The target is a GCN5-related N-acetyltransferase from Bacillales.

Target sequence: MLRLIKTSVEQKEQILAFLEEWYERDERIVPTSVDRETTDFEAYVNTLRQKELRENIEEGWVPSTTYWLTDGEELLGAANIRHELNESLLKIGGHVGYGVKPSARGRGLATIQLQLALEKVKELGIERALITCNRTNVASRQVILNNGGVADTPYTEEDGTIVERFWIDLKG

Starting minibinder: GLSRQERVSAYRARRRRPRAEEFAKPGHPYSELFQQAADAPDEDPDTVVERLAPKQHPDISPERADELAEAVAVERAERRQ

In silico complex, binder last:
């Protein structure tokens, strides 16, 4: 059964295997929040868990929760859920940054992962989730649309990159 | 061979020198922030970038801040040799 779990010390080998796969393929890890130094693994876990609490968050940022997609045997993906939006996240990033590890792609898991992540967003009391993707990322756009995304005005970065923005109604 | 932890650490230390070099270029929007963070070796790269970035670059995305912290970690490791 696919589910989202939080970061814990018991997952050390699974998390290392997850990260190694992205590195080995020279791919940038998504969400980038999990791409951190792991030599002191208790510190790795504490960093991610402390970000869940407002009192640990530097001014200008927002609290967030990191989840891992698991089938009970391995970690297949990760999602970083922001508890609120600031000015930056309204333009780029939105409520959920998520990705599926390379070997697990092509199986519809990204759509399931976003669906599960949106349940967590709803549990935070958020009524409309903002999800973004670069316009060139056709697969990510389809994942958002499969989860009920309704397009809003895109944001154009200074270098010309177009970020598509979608709202998903969570009240129903 | 290397343990998985050692491989992961080695991958992080060696990966993506181009991003550090990009941030270090004179005139890059984040070059001053990058140098300030790289010059503060007593503070964890993620922590120092998270503290400084919104004050200097209020539009910085979380993803861009994470890239910068990663580049700082790589730069510090290279300085120590």
């Amino acid at each position: 059964m696919l589910r989202l779990i939080k970061t814990s010390v018991e997952q050390k080998e699974q998390i290392l295997a997850f990260l190694e796969e992205w590195y080995e393929r020279d791919e940038r890890i998504v969400p980038t929040s999990v791409d951190r130094e792991t030599t002191d693994f208790e510190a790795y876990v504490n960093t991610l868990r402390q970000k869940e609490l407002r009192e640990n968050i530097e001014e200008g940022w927002v609290p967030s929760t990191t989840y891992w997609l698991t089938d009970g045997e391995e970690l297949l993906g990760a999602a970083n859920i922001r508890h609120e939006l600031n000015e930056s996240l309204l333009k780029i990033g939105g409520h959920v940054g998520y990705g599926v590890k390379p070997s697990a792609r092509g199986r519809g898991l990204a759509t399931i992962q976003l669906q599960l992540a949106l349940e967590k967003v709803k549990e935070l009391g958020i009524e409309r989730a903002l999800i973004t993707c670069n316009r060139t990322n056709v697969a990510s756009r389809q994942v958002i649309l499969n989860n009920g995304g309704v397009a809003d005005t895109p944001y154009t970065e200074e270098d010309g990159t177009i970020v598509e923005r979608f709202w998903i109604d969570l009240k129903g | 061979g290397l343990s998985r932890q050692e491989r992961v650490s080695a991958y992080r230390a060696r990966r993506r020198r181009p991003r550090a070099e990009e941030f270090a270029k004179p005139g890059h929007p984040y070059s001053e922030l990058f140098q300030q963070a790289a010059d503060a070796p007593d503070e964890d790269p993620d922590t120092v970038v998270e503290r400084l970035a919104p004050k200097q670059h209020p539009d910085i995305s979380p993803e861009r801040a994470d890239e910068l912290a990663e580049a700082v970690a790589v730069e510090r490791a290279e300085r120590r040799q």

All structures and effects described here come from computational prediction, not measurement, and real binding may differ.

The first step, V8Y in the binder's first helix, leaves predicted affinity about the same. Valine rests against target L16, E20 and Y23, whereas tyrosine reaches L19, Y23 and T38 and hydrogen bonds to D35. Binder R12 meanwhile loses its hydrogen bond to target Y23, so gains and losses may cancel. The starting design remains the incumbent, the best so far and the basis for the next swap.

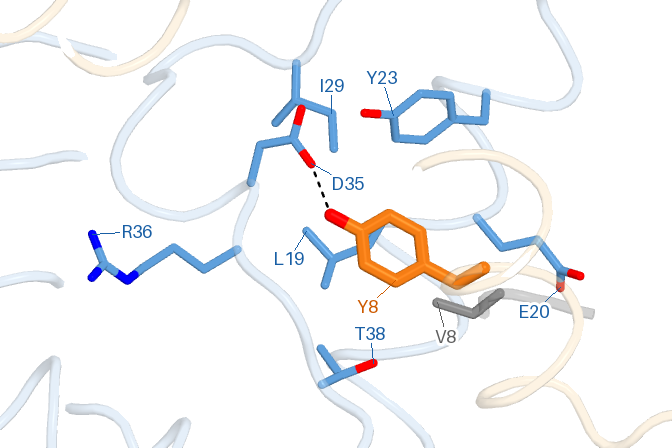
V8Y among target L19, Y23, D35 and T38, with the old side chain gray, the new one orange and target residues blue. Dashes in these pictures mark polar contacts in a single prediction; the text counts only contacts that most of the models share.

With R16Y, predicted affinity increases greatly. The arginine, further along helix 1, only grazes target D26, while tyrosine lies against target D35 and hydrogen bonds to it. A rigid ring carrying a hydroxyl donor probably suits this carboxylate, enough to outweigh losses such as the backbone hydrogen bond from binder I60 to target S88. This variant becomes the incumbent.

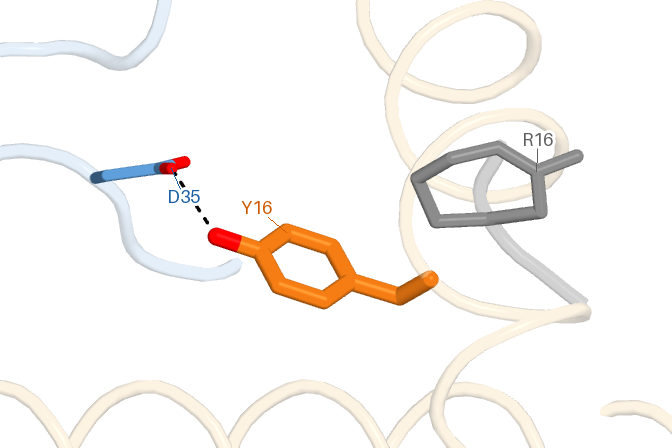
R16Y beside target D35, with the old binder overlaid on the new pose.

Y11E is predicted to be harmless, though no improvement. On helix 1, tyrosine spans target E20, Y23 and E24, and glutamate keeps only Y23. The ring's broader coverage appears dispensable, but the incumbent keeps it.

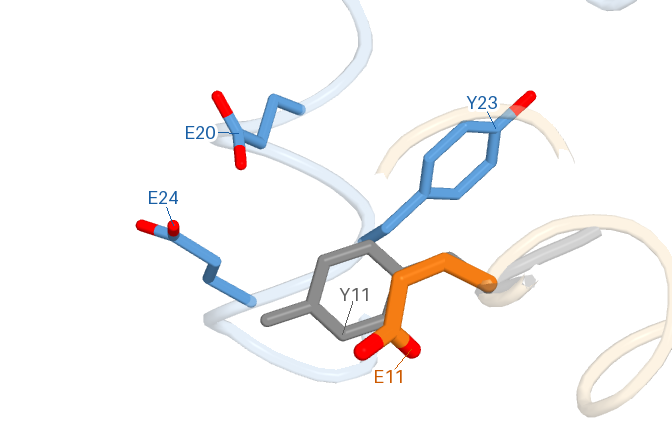
Y11E facing target E20, Y23 and E24.

Pairing R15Y in helix 1 with R51I in helix 3 is predicted to destabilize the complex severely. Binder Y15 spreads over target Y23, D26, E27 and R28 but lacks the arginine's hydrogen bond to the E27 backbone. Binder I51 loses touch with target E58, and salt bridges from binder D46 to target R36 and binder E50 to target K51 disappear. These polar losses may explain the drop, but neither swap can be blamed alone, and both are discarded.

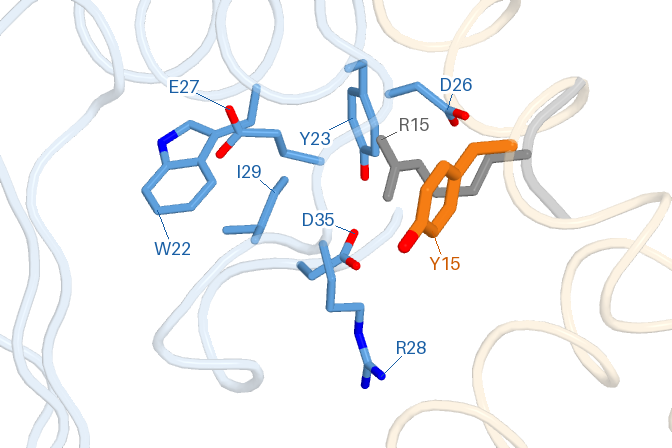
R15Y near target Y23, D26, E27 and R28.

Q5S and Y11M together, both in helix 1, make little difference to the modelled interface. Serine gives up the glutamine's hydrogen bond to target T38 and scarcely reaches L16. Methionine covers target E20, Y23 and E24 as tyrosine does, again suggesting that binder position 11 needs no ring. The incumbent stands.

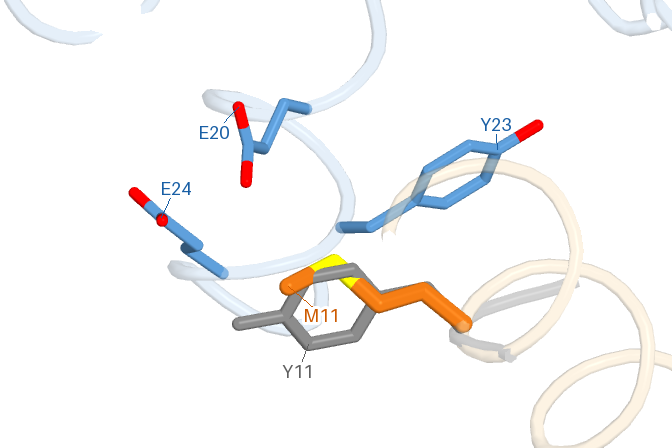
Y11M alongside target E20, Y23 and E24.

The modelled interface improves with E50R in helix 3. Both side chains lie against target E58 and W61, and the backbone hydrogen bond to W61 persists. However, a salt bridge to target K51 gives way to a positive charge near K51 and R36, so the local contacts do not explain the gain. It may arise elsewhere: binder D46 now pairs with target K51, and binder I60 and D66 regain hydrogen bonds to target S88 and S33, respectively. R50 joins Y16 in the incumbent.

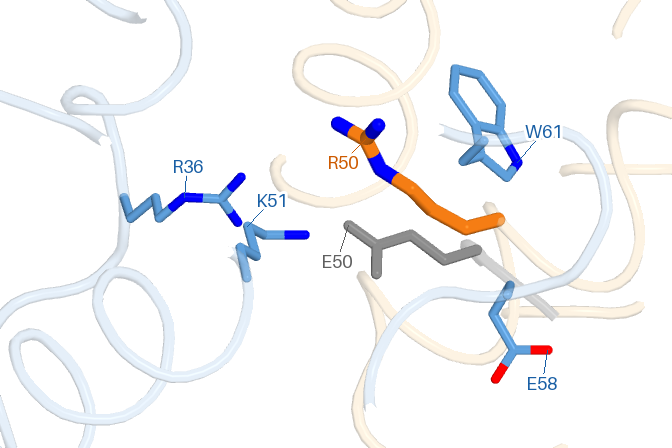
E50R amid target R36, K51, E58 and W61.

R12A is expected neither to help nor to hurt. This helix 1 arginine forms salt bridges with target D35 and E37 and hydrogen bonds to Y23 and the D35 backbone, while alanine merely touches Y23. The contacts do not explain this tolerance, a reminder that a well-connected residue need not be essential. The swap is not kept.

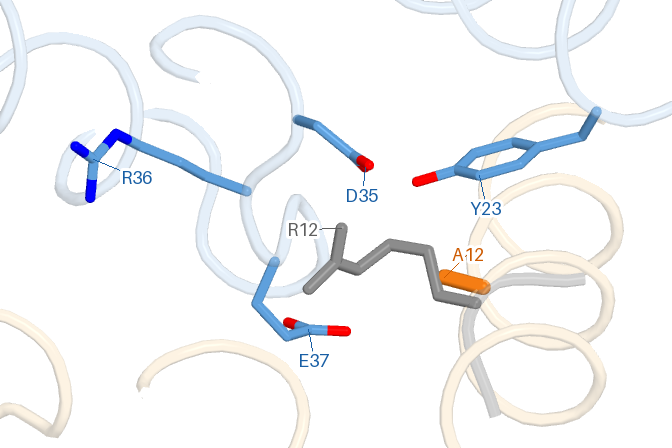
R12A opposite target Y23, D35, R36 and E37.

Predicted affinity holds steady with Q5L. Near the start of helix 1, leucine sits against target L16 and T38 as glutamine does, but its side chain cannot hydrogen bond to T38. As the serine variant also suggests, that bond seems to matter little. The incumbent is unchanged.

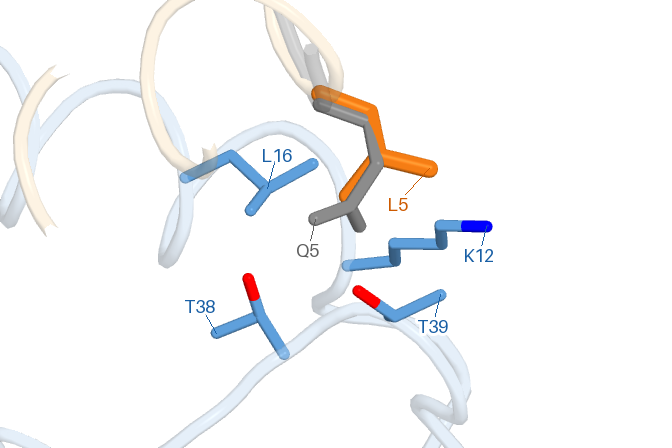
Q5L next to target L16 and T38.

R15P is predicted to be harmful. Proline loses the arginine's hydrogen bond to the target E27 backbone and most of its contact with Y23. It also lacks the amide hydrogen that a helix uses for internal bonding, so it may strain helix 1. The incumbent retains arginine.

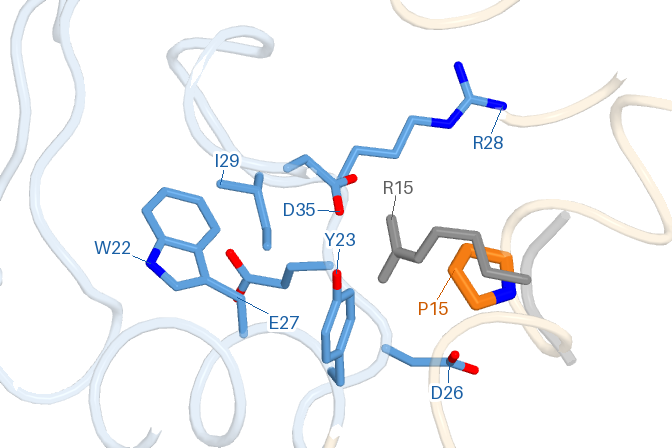
R15P close to target Y23 and E27.

P54G, in helix 3, has a neutral predicted effect. Proline leans on the ring of target W61, whereas glycine makes no lasting contact with the target. A new contact between binder T47 and target E58 may compensate. The swap is set aside.

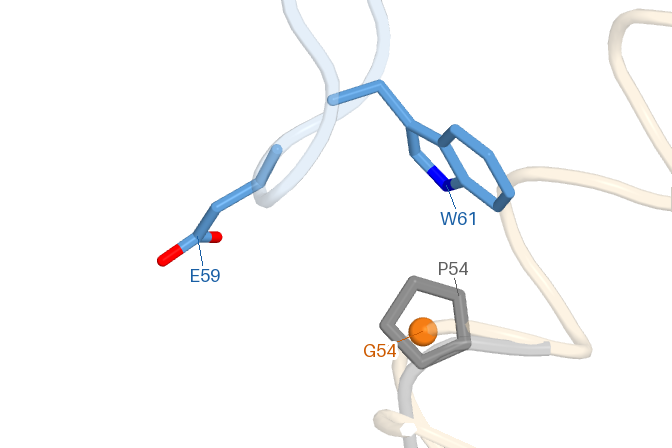
P54G by target E59 and W61.

When R4A and V8D enter helix 1 together, predicted affinity decreases. Alanine still touches target L16 but forfeits the arginine's salt bridges to E13 and E20. Aspartate trades the valine's contacts with target L16 and E20 for a hydrogen bond to T38, and places its negative charge near E37. Either change could suit this acidic surface poorly, and the step cannot separate them. Neither is kept.

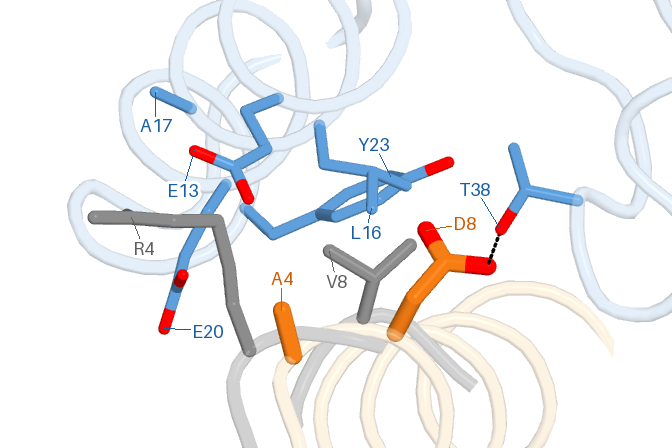
V8D and R4A with target E13, L16, E20 and T38.

Shortening a helix 4 side chain through E63D leaves the modelled complex about as stable as before. The salt bridge to target R82 goes, but aspartate stays against target T32 and adds a hydrogen bond to it, plausibly an even trade. The incumbent keeps glutamate.

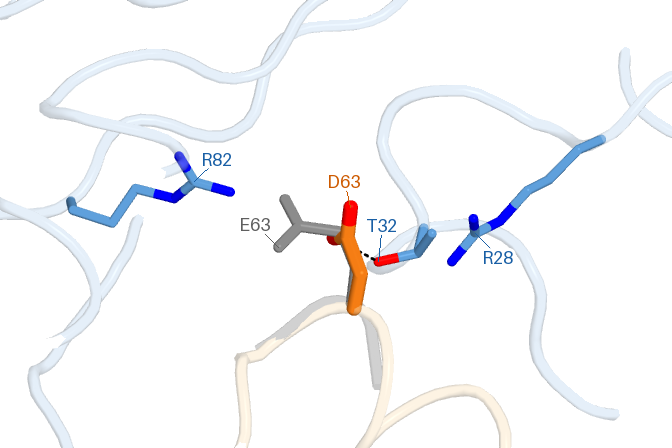
E63D among target R28, T32 and R82.

S9Y combined with the reversion Y16R is expected to hurt. In helix 1, binder Y9 loses the serine's hydrogen bond to target T39 and only brushes the surface. Binder R16 forms a salt bridge with target E37 but gives up the tyrosine's hold on D35. The earlier step at position 16 makes the reversion a likely cause, although S9Y may contribute. Both are dropped.

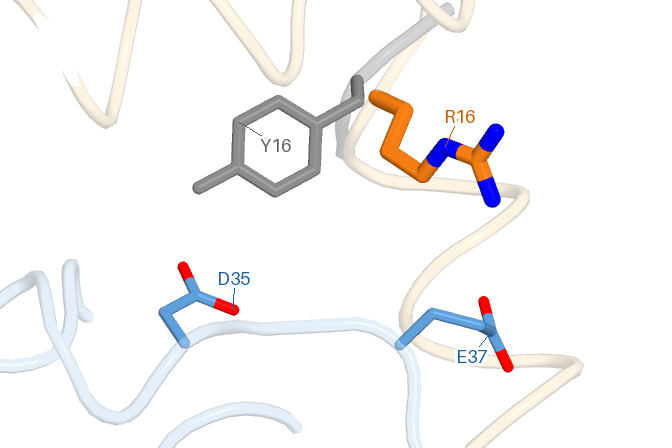
Y16R near target D35 and E37.

R51Y produces no clear change in predicted affinity. The helix 3 arginine rests on target E58, which tyrosine hardly reaches. That contact therefore looks expendable, hinting that its loss was not the main problem in the R15Y and R51I pair, although isoleucine could have effects of its own. The incumbent stays.

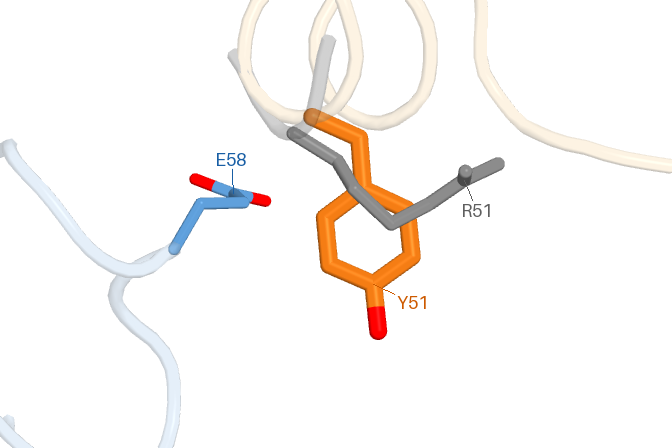
R51Y beside target E58.

The charge reversal E63K is predicted to be harmless, without any gain. Lysine abandons the glutamate's contact with target T32 and salt bridge to R82, and sits near the similarly charged R28. Taken with E63D, this suggests that the bridge contributes little. The swap is not carried forward.

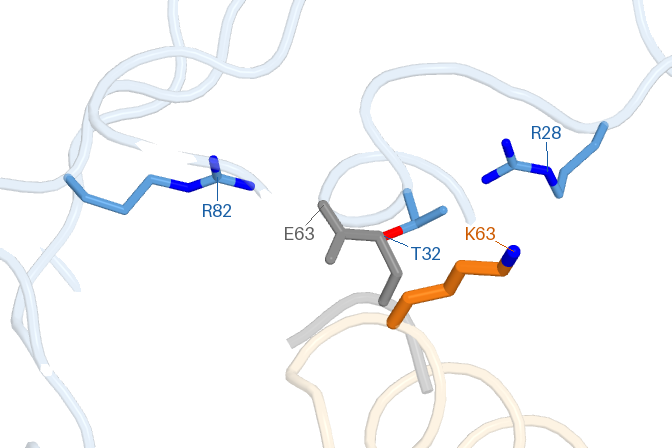
E63K with target R28, T32 and R82.

R15N and D59E together are predicted to stabilize the complex. In helix 1, asparagine hydrogen bonds to the backbone of target Y23 instead of E27 and touches D26. Its binder neighbor R14 gains hydrogen bonds to the target backbone at Y23 and E24, while binder R12 loses its bonds to target Y23 and D35. In the binder's loop, E59 keeps the backbone hydrogen bond to target S88 and the salt bridge to K91, and remains near the acidic E87, but its longer side chain now also lies along K91. A closer fit at either site could be responsible, and both swaps enter the incumbent.

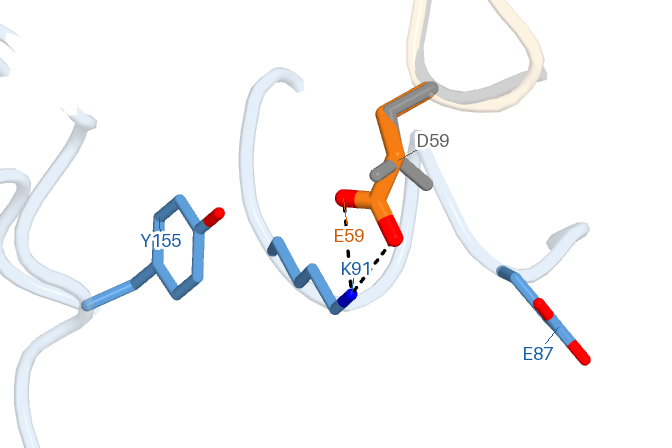
D59E near target E87, K91 and Y155.

The best design overall carries R15N, R16Y, E50R and D59E, and its predicted affinity is far higher than that of the start, with a confidently modelled interface.

Final sequence: GLSRQERVSAYRARNYRPRAEEFAKPGHPYSELFQQAADAPDEDPDTVVRRLAPKQHPEISPERADELAEAVAVERAERRQ

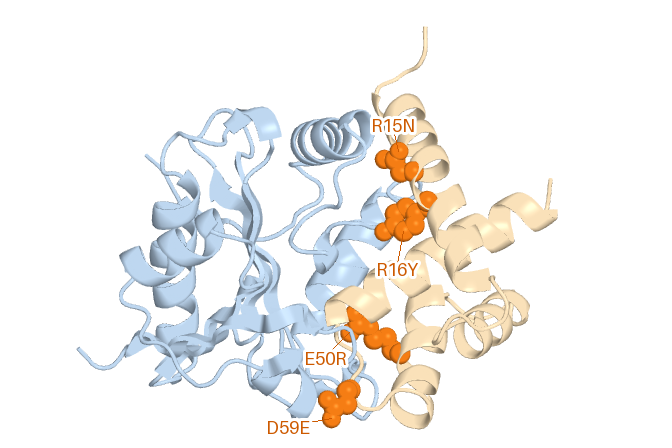
The final complex, with the target pale blue, the binder pale orange and side chains that differ from the start as orange spheres.

Against this target, the predictions favor a first helix laid along the acidic surface around target E20, Y23 and D35. The clearest preference is for tyrosine at binder position 16, offering a ring and a hydrogen bond to target D35. In helix 3 they favor arginine over glutamate at binder position 50, beside target E58 and W61, despite the positive charges nearby. Asparagine at binder position 15, bonding to the target backbone, and glutamate at 59, reaching along target K91, are supported only as a pair.

The predictions also favor keeping a positive side chain at binder position 4, facing target E13 and E20, and an uncharged one such as valine or tyrosine at position 8, though the evidence of harm comes from changing both at once. Binder positions 5, 11, 12, 51, 54 and 63 each tolerate at least one substitution. The changes to avoid are proline at binder position 15 and the combinations of R15Y with R51I, R4A with V8D, and S9Y with the loss of Y16.